# Designing a nanobody against a PASTA domain-containing protein

The target is a PASTA domain-containing protein from Pseudonocardia, and the sequence shown may be one domain of it. Its binding site combines a glutamine-rich helical stretch with neighboring loops and strand residues.

Target sequence: MPRRRIALALLAVAGIAGCASSGPTWTMPDVVGQNLQAAQDAVQQPTGFEVRVTTRDLSGADRTQVEDVEWRVCTQTPEPGAEITRESMVDLGVVRQAEDC

Starting nanobody: QVQLQESGGGLVQPGGSLRLSCAASGSISNINAMGWYRQTPGNQRELVATISSSGSTYYADSLKGRFTISRENAENTVYLQMNSLKPEDTAIYYCKYVQRLSVGIDEDYWGQGTQVTVSS

Co-folded model of the target and the binder:
Amino acid sequence: MPRRRIALALLAVAGIAGCASSGPTWTMPDVVGQNLQAAQDAVQQPTGFEVRVTTRDLSGADRTQVEDVEWRVCTQTPEPGAEITRESMVDLGVVRQAEDC
Amino acid sequence: QVQLQESGGGLVQPGGSLRLSCAASGSISNINAMGWYRQTPGNQRELVATISSSGSTYYADSLKGRFTISRENAENTVYLQMNSLKPEDTAIYYCKYVQRLSVGIDEDYWGQGTQVTVSS
């Protein structure tokens, strides 16, 4: 079952173009290696929680991140330094602290 | 239906202090963050400060350490202590609560605003 919605991806790209919408922009921080709590704070605090963050359990077990400090960020999209807007969807790939990426 | 109401605004002289409070009329579960914004006529609403569920705080650089955000977890009340107030701090101040509905999906709740006027 494809979970990818073309409409969602198009909305994120439209915000980057700058011609279709105006609004605040921010710079994506480097959060790989941080625990999930710190990573979410680094993205969401400066943006007033206007930038949405999703997470993905990289083990494939689809475990729920109940206590964010017990998880570690292995991948991030977009990359550090990329422009993000309120239309962006930040995705963090995570494992438990003791697990390998 | 949950409504947020700010209190503590008013008229104050330059250099003075005010403490804003924000209370919900009902229960909100899974609050991810609370924050304060301000707006002057003709301008976009600007972020003042946020406090996350972990207790981490963030302040807009323009405040230069004059404002402090805090929360009381038992009542989900957020406060903004404003010290050394200047005329440029004159604005309507709004609180915002961010409810986590699910991963990647948050719902924003805004207060109705409280006027802060800094003038002699």
């Amino acid at each position: 079952m494809p979970r990818r919605r073309i409409a969602l991806a198009l909305l994120a790209v439209a915000g980057i173009a700058g011609c279709a919408s105006s609004g605040p922009t921010w710079t994506m921080p480097d959060v790989v290696g941080q625990n999930l709590q710190a990573a979410q704070d680094a993205v969401q605090q400066p943006t007033g929680f206007e930038v949405r963050v999703t997470t993905r359990d990289l083990s494939g077990a689809d475990r729920t991140q109940v206590e964010d400090v017990e998880w570690r960020v292995c991948t991030q999209t977009p990359e550090p330094g990329a422009e993000i807007t309120r239309e962006s969807m930040v995705d963090l790939g995570v494992v438990r602290q003791a697990e390998d990426c | 239906q949950v409504q947020l109401q700010e209190s503590g605004g008013g008229l104050v002289q330059p250099g003075g202090s005010l403490r804003l409070s924000c209370a919900a009329s009902g229960s909100i579960s899974n609050i991810n963050a609370m924050g304060w914004y301000r707006q002057t006529p003709g301008n976009q609403r600007e972020l003042v400060a946020t406090i996350s569920s972990s207790g981490s705080t963030y302040y807009a650089d323009s405040l230069k350490g004059r404002f402090t955000i805090s929360r009381e977890n038992a009542e989900n009340t957020v406060y903004l202590q404003m010290n050394s107030l200047k005329p440029e701090d004159t604005a309507i101040y709004y609180c915002k609560y961010v409810q986590r509905l699910s991963v990647g999906i948050d719902e924003d709740y805004w207060g109705q605003g409280t006027q802060v006027t800094v003038s002699s």

Residues are numbered sequentially along each chain, not by an antibody scheme. All structures and binding effects here come from computation, not experiment. Each round makes a substitution in the best design so far, and only improvements are carried forward.

## Round 1: Thr50Val

The binder's Thr50, in CDR2, hydrogen-bonds to target Gln45 and rests against Phe49. What happens with valine?

Result: The calculation strongly disfavors it, and no reliable pose emerges. Valine has threonine's shape without its hydroxyl, suggesting that the polar group matters.

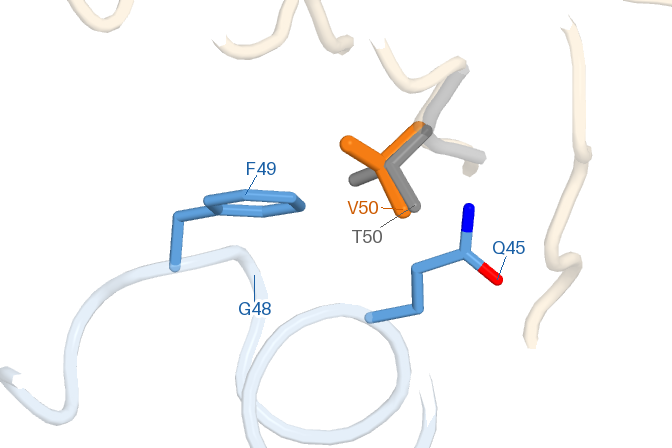
Thr50Val beside target Gln45, Gly48 and Phe49, with the old side chain gray, the new one orange and target residues blue. Only one of the repeated predictions is pictured each time, with dashes for its possible hydrogen bonds; a bond that most other predictions lack is treated as absent in the text.

## Round 2: Asn32Arg

In CDR1, Asn32 lies against target Phe49. How does arginine compare?

Result: Predicted affinity is much higher, and Arg32 is carried forward. Still touching Phe49, it forms a salt bridge with target Asp41 and hydrogen-bonds to Gln44 and the Gln40 backbone. Its reach and positive charge probably suit this polar, acidic patch.

Elsewhere, the binder's Ser56 and Arg100 gain hydrogen bonds to target Gln45 and Gln40, respectively, while its Val103 leaves target Thr54.

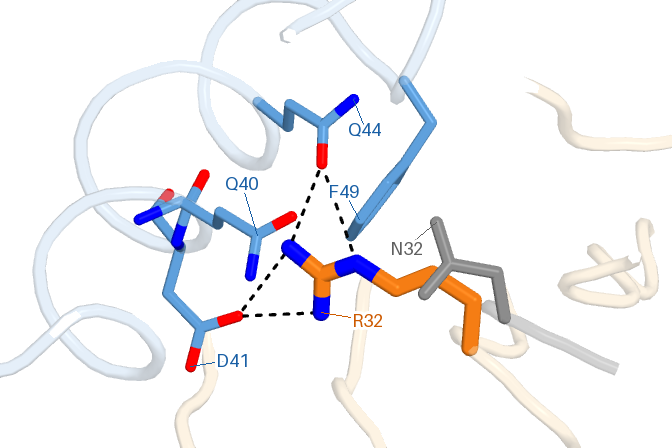
Asn32Arg with target Gln40, Asp41, Gln44 and Phe49.

## Round 3: Tyr58Leu

Tyr58, in CDR2, packs against target Gln45 and Pro46. What does leucine do here?

Result: The variant scores far below the best design so far, with no dependable binding pose. A short, branched side chain may cover this surface less well than a flat ring.

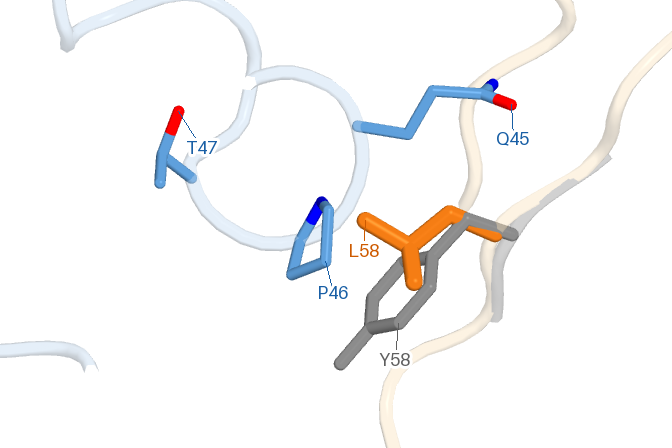
Tyr58Leu, laid onto the earlier design's pose, with target Gln45, Pro46 and Thr47.

## Round 4: Val103Phe

Val103, in CDR3, now touches target Thr55. What follows from the larger phenylalanine?

Result: Predicted affinity is essentially unchanged, so valine stays. The ring contacts target Leu36, Gln40, Thr54 and Thr55. There is evidently room for it, but the extra contact brings no clear benefit.

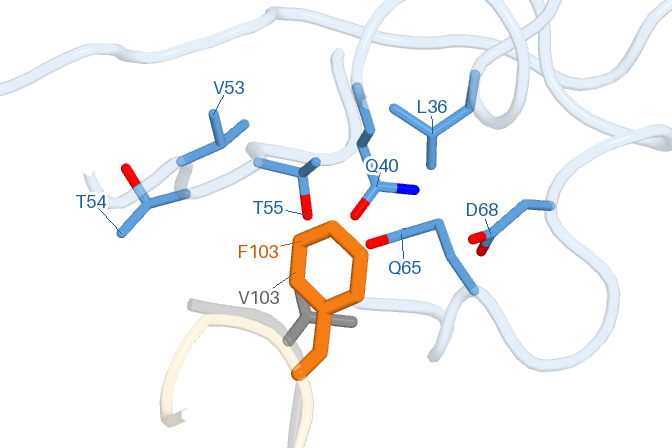
Val103Phe amid target residues including Leu36, Gln40, Thr54 and Thr55.

## Round 5: Gly104Glu

Gly104, in CDR3, only grazes target Arg52, Val53 and Thr54. How does glutamate fare?

Result: It is predicted to be tolerated, without advantage, and is not kept. Glu104 rests on target Thr54 and hydrogen-bonds to Thr55 through both its backbone and side chain, while binder Val103 loses contact with Thr55. Gains and losses may cancel.

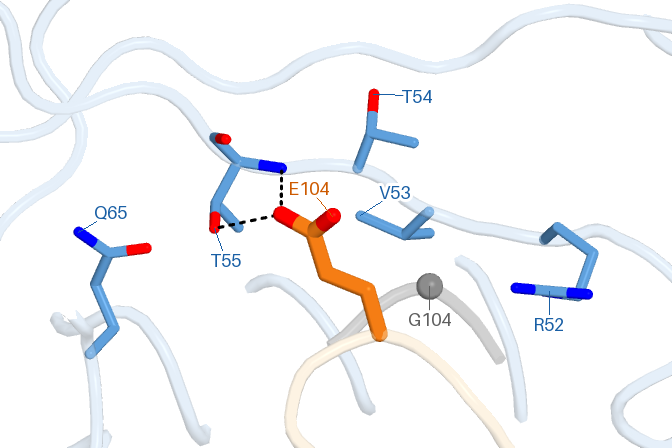
Gly104Glu with target Arg52, Val53, Thr54, Thr55 and Gln65.

## Round 6: Tyr58Arg

What if arginine replaces the binder's Tyr58 against target Gln45 and Pro46?

Result: The substitution is predicted to be severely damaging, and the binder's placement becomes uncertain. A flexible, charged side chain is probably a poor partner for this uncharged surface.

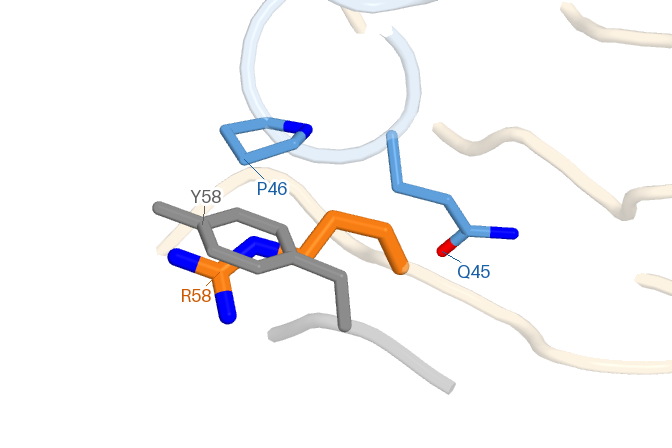
Tyr58Arg with target Gln45 and Pro46.

## Round 7: Tyr58Lys

How does lysine perform in place of the same tyrosine, which covers target Gln45 and Pro46?

Result: Predicted affinity is far lower, again without a trustworthy pose. Lysine offers no broad face to lay against proline, and neither residue can balance its charge, which may explain the loss.

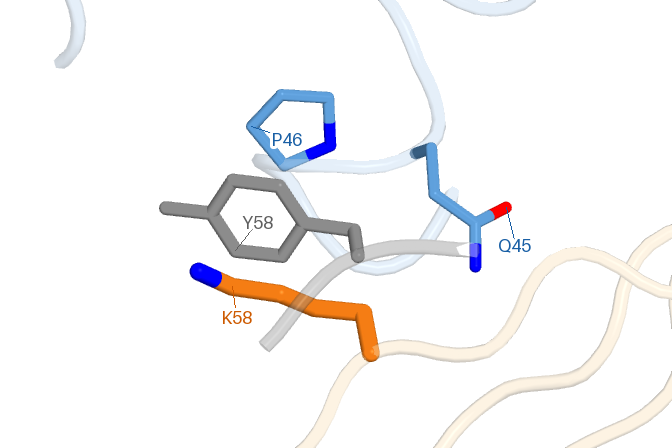
Tyr58Lys with target Gln45 and Pro46.

## Round 8: Ala33Tyr

Ala33, in CDR1, sits against target Phe49. What is the effect of tyrosine?

Result: It is heavily disfavored by the calculation. Tyr33 hydrogen-bonds to target Asp41, Gln44 and the Gln40 backbone, and packs against Asp41, Gln44, Gln45 and Phe49. Binder residues 32, 53 and 103 also gain contacts.

However, the binder loses Arg32's salt bridge, Thr50's packing on Phe49 and Arg100's bond to Gln40. The bulky ring appears to displace interactions more valuable than those it adds.

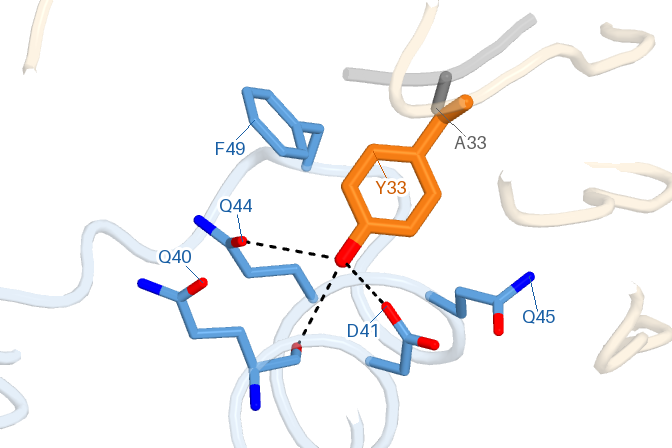
Ala33Tyr with target Gln40, Asp41, Gln44, Gln45 and Phe49.

## Round 9: Tyr58Phe

The binder's Tyr58 lies on target Gln45 and Pro46. What happens when its hydroxyl is removed?

Result: Phenylalanine scores about level with tyrosine, which stays. The packing on both residues persists, suggesting that the aromatic ring does the work and the hydroxyl is dispensable.

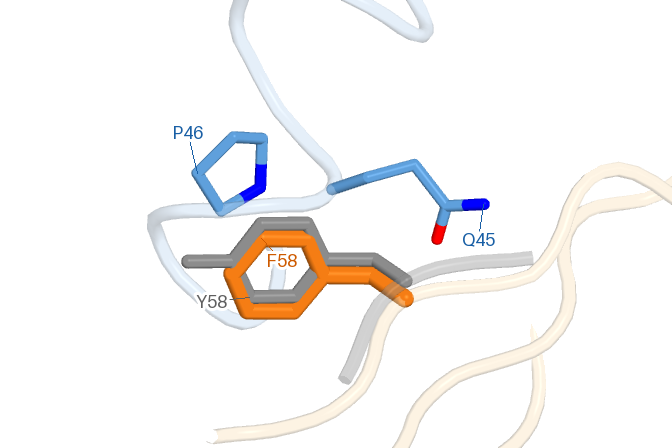
Tyr58Phe with target Gln45 and Pro46.

## Round 10: Arg100Thr

Arg100, in CDR3, hydrogen-bonds to target Gln40. How does threonine compare?

Result: Predicted affinity is lower. Thr100 makes no lasting contact with the target, and binder Val103 slips off target Thr55. Threonine is polar but probably too short to reach Gln40.

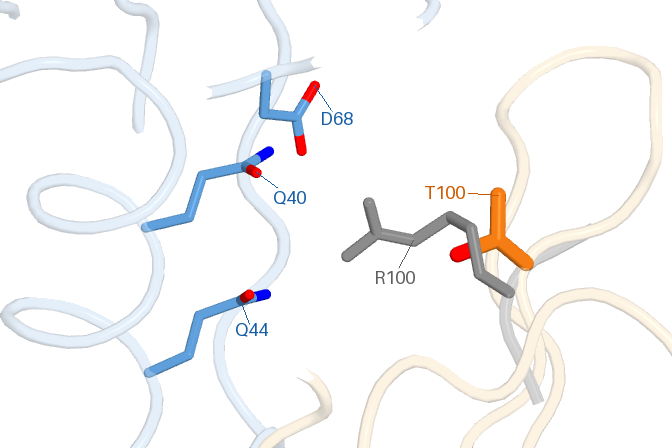
Arg100Thr with target Gln40, Gln44 and Asp68.

## Round 11: Ser56Val

Ser56, in CDR2, hydrogen-bonds to target Gln45 through both backbone and side chain. What does valine change?

Result: The calculation disfavors it. The backbone bond survives, but valine has no hydroxyl to supply the other, which likely accounts for the drop.

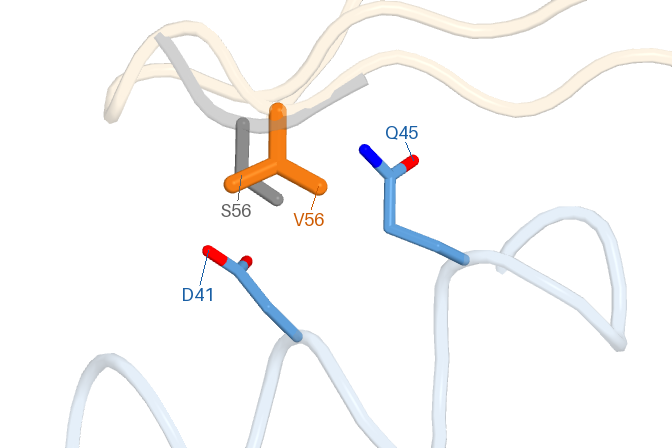
Ser56Val with target Asp41 and Gln45.

## Round 12: Tyr58Met

What happens if methionine takes over from the binder's Tyr58 against target Gln45 and Pro46?

Result: It scores below the best design so far. Met58 retains both contacts, although binder Val98 loses its packing on target Phe49. A pliable, nonpolar chain seems to replace the ring only in part, though better than leucine or the charged residues.

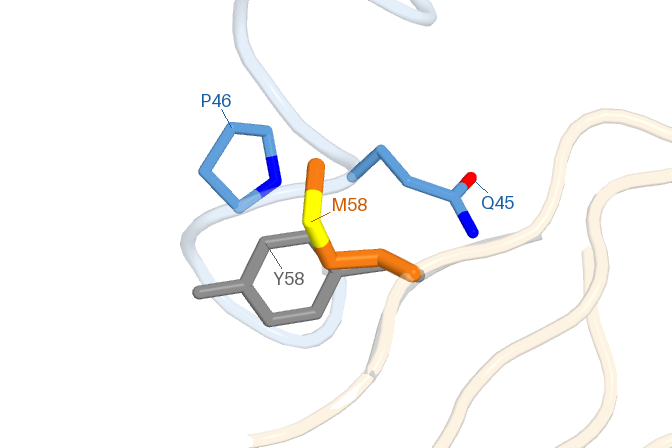
Tyr58Met with target Gln45 and Pro46, the old binder laid onto the new pose.

## Round 13: Ser54Lys

Ser54, in CDR2, touches target Gln37 and hydrogen-bonds to Asp41. How does lysine fare?

Result: The substitution is predicted to be damaging. Lys54 still touches Gln37, but the bond to Asp41 disappears and no salt bridge replaces it. Binder Val103 also leaves target Thr55. Opposite charges need suitable geometry, and lysine may be too long here.

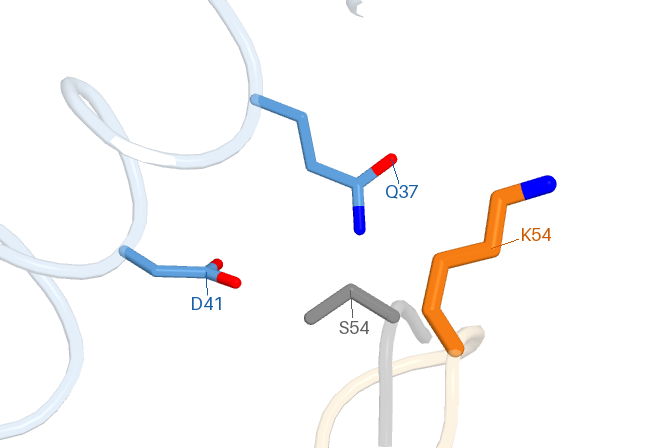
Ser54Lys with target Gln37 and Asp41.

## Round 14: Ala33Met

The binder's Ala33 contacts target Phe49. What follows from methionine?

Result: Predicted affinity falls. Met33 packs against target Gly48 and Phe49, and binder Arg32 gains a bond to Gln40. Yet binder Thr50 loses contact with Phe49, and Val103 with Thr55. As with tyrosine, added bulk seems to crowd Thr50 away.

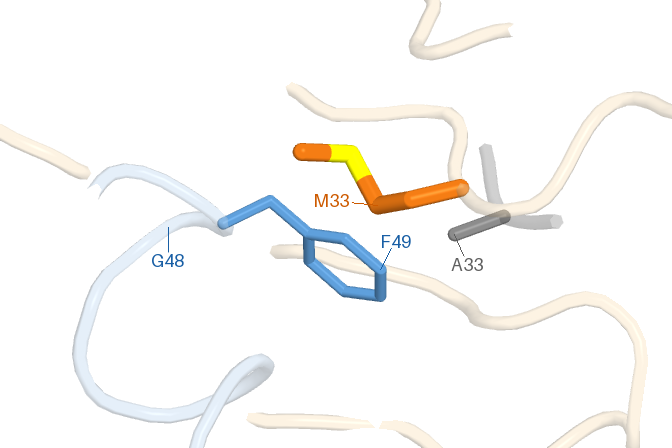
Ala33Met with target Gly48 and Phe49.

## Round 15: Arg100Leu

What if leucine replaces the binder's Arg100, which hydrogen-bonds to target Gln40?

Result: This variant scores far below the best design so far. Leu100 has no stable target contact, and binder Val103 loses target Thr55. Leucine's side chain cannot hydrogen-bond, but the contacts do not explain why it fares worse than threonine.

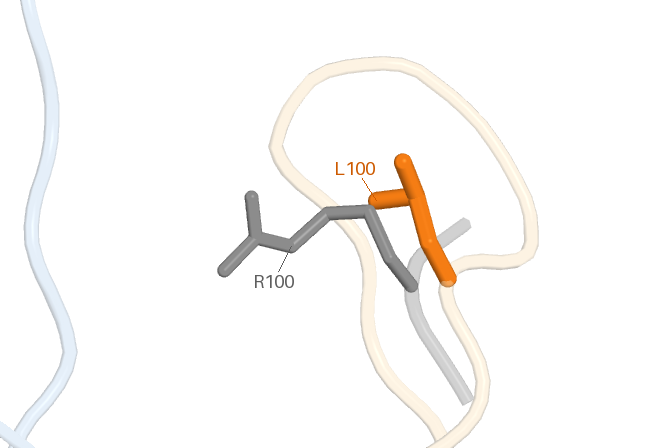
Arg100Leu, with the old binder laid onto the new pose and no target residue close enough to draw.

## Round 16: Ser53Asn

The binder's Ser53, in CDR2, has no consistent contact with the target. How does asparagine compare?

Result: The substitution is favored by the calculation and is kept. Asn53 hydrogen-bonds to target Gln37, probably because its amide reaches a little farther than serine's hydroxyl.

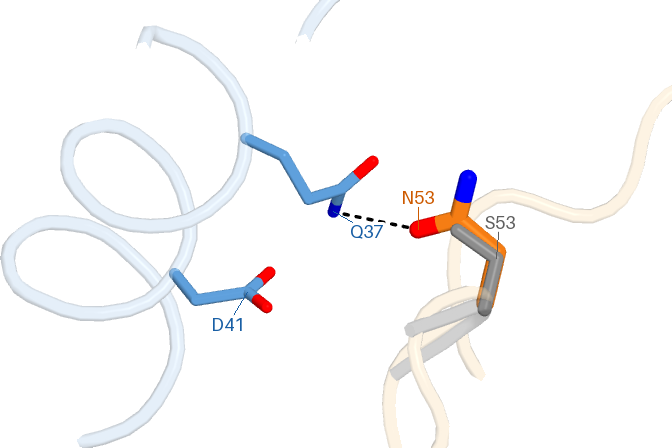
Ser53Asn with target Gln37 and Asp41.

## The final design

The best design overall carries Asn32Arg/Ser53Asn. Its predicted affinity is much higher than the starting nanobody's, and its interface is modelled with confidence.

Final sequence: QVQLQESGGGLVQPGGSLRLSCAASGSISNIRAMGWYRQTPGNQRELVATISNSGSTYYADSLKGRFTISRENAENTVYLQMNSLKPEDTAIYYCKYVQRLSVGIDEDYWGQGTQVTVSS

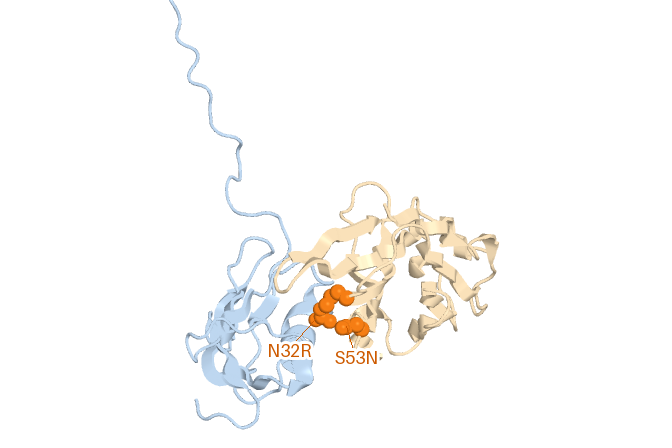
The final complex, with the target pale blue, the binder pale orange and the Asn32Arg/Ser53Asn side chains as orange spheres.

## What this target wants from a binder

Along the target's helix, the predictions favor polar side chains of suitable length. The binder's Arg32 pairs with Asp41 and Gln44, Asn53 with Gln37, and Arg100 with Gln40. Small hydroxyl-bearing residues suit binder positions 50, 54 and 56, near target Asp41 and Gln45, although Ser56's bonds are not evident in the final model.

Target Gln45 and Pro46 are best covered by tyrosine or phenylalanine at binder position 58. Target Phe49 is surrounded by binder Arg32, Ala33, Thr50 and Val98, and position 33 does best small. The binder's Tyr37 and Lys96 bond to the target's Gly48 backbone, but were not varied.

The predictions argue against bulk at binder position 33, non-aromatic residues at 58, lysine at 54, and removing the hydrogen-bonding groups at 50, 56 or 100. Positions 103 and 104 accept the larger residues tried, without predicted gain. Added contacts appear most useful when they leave the existing network intact.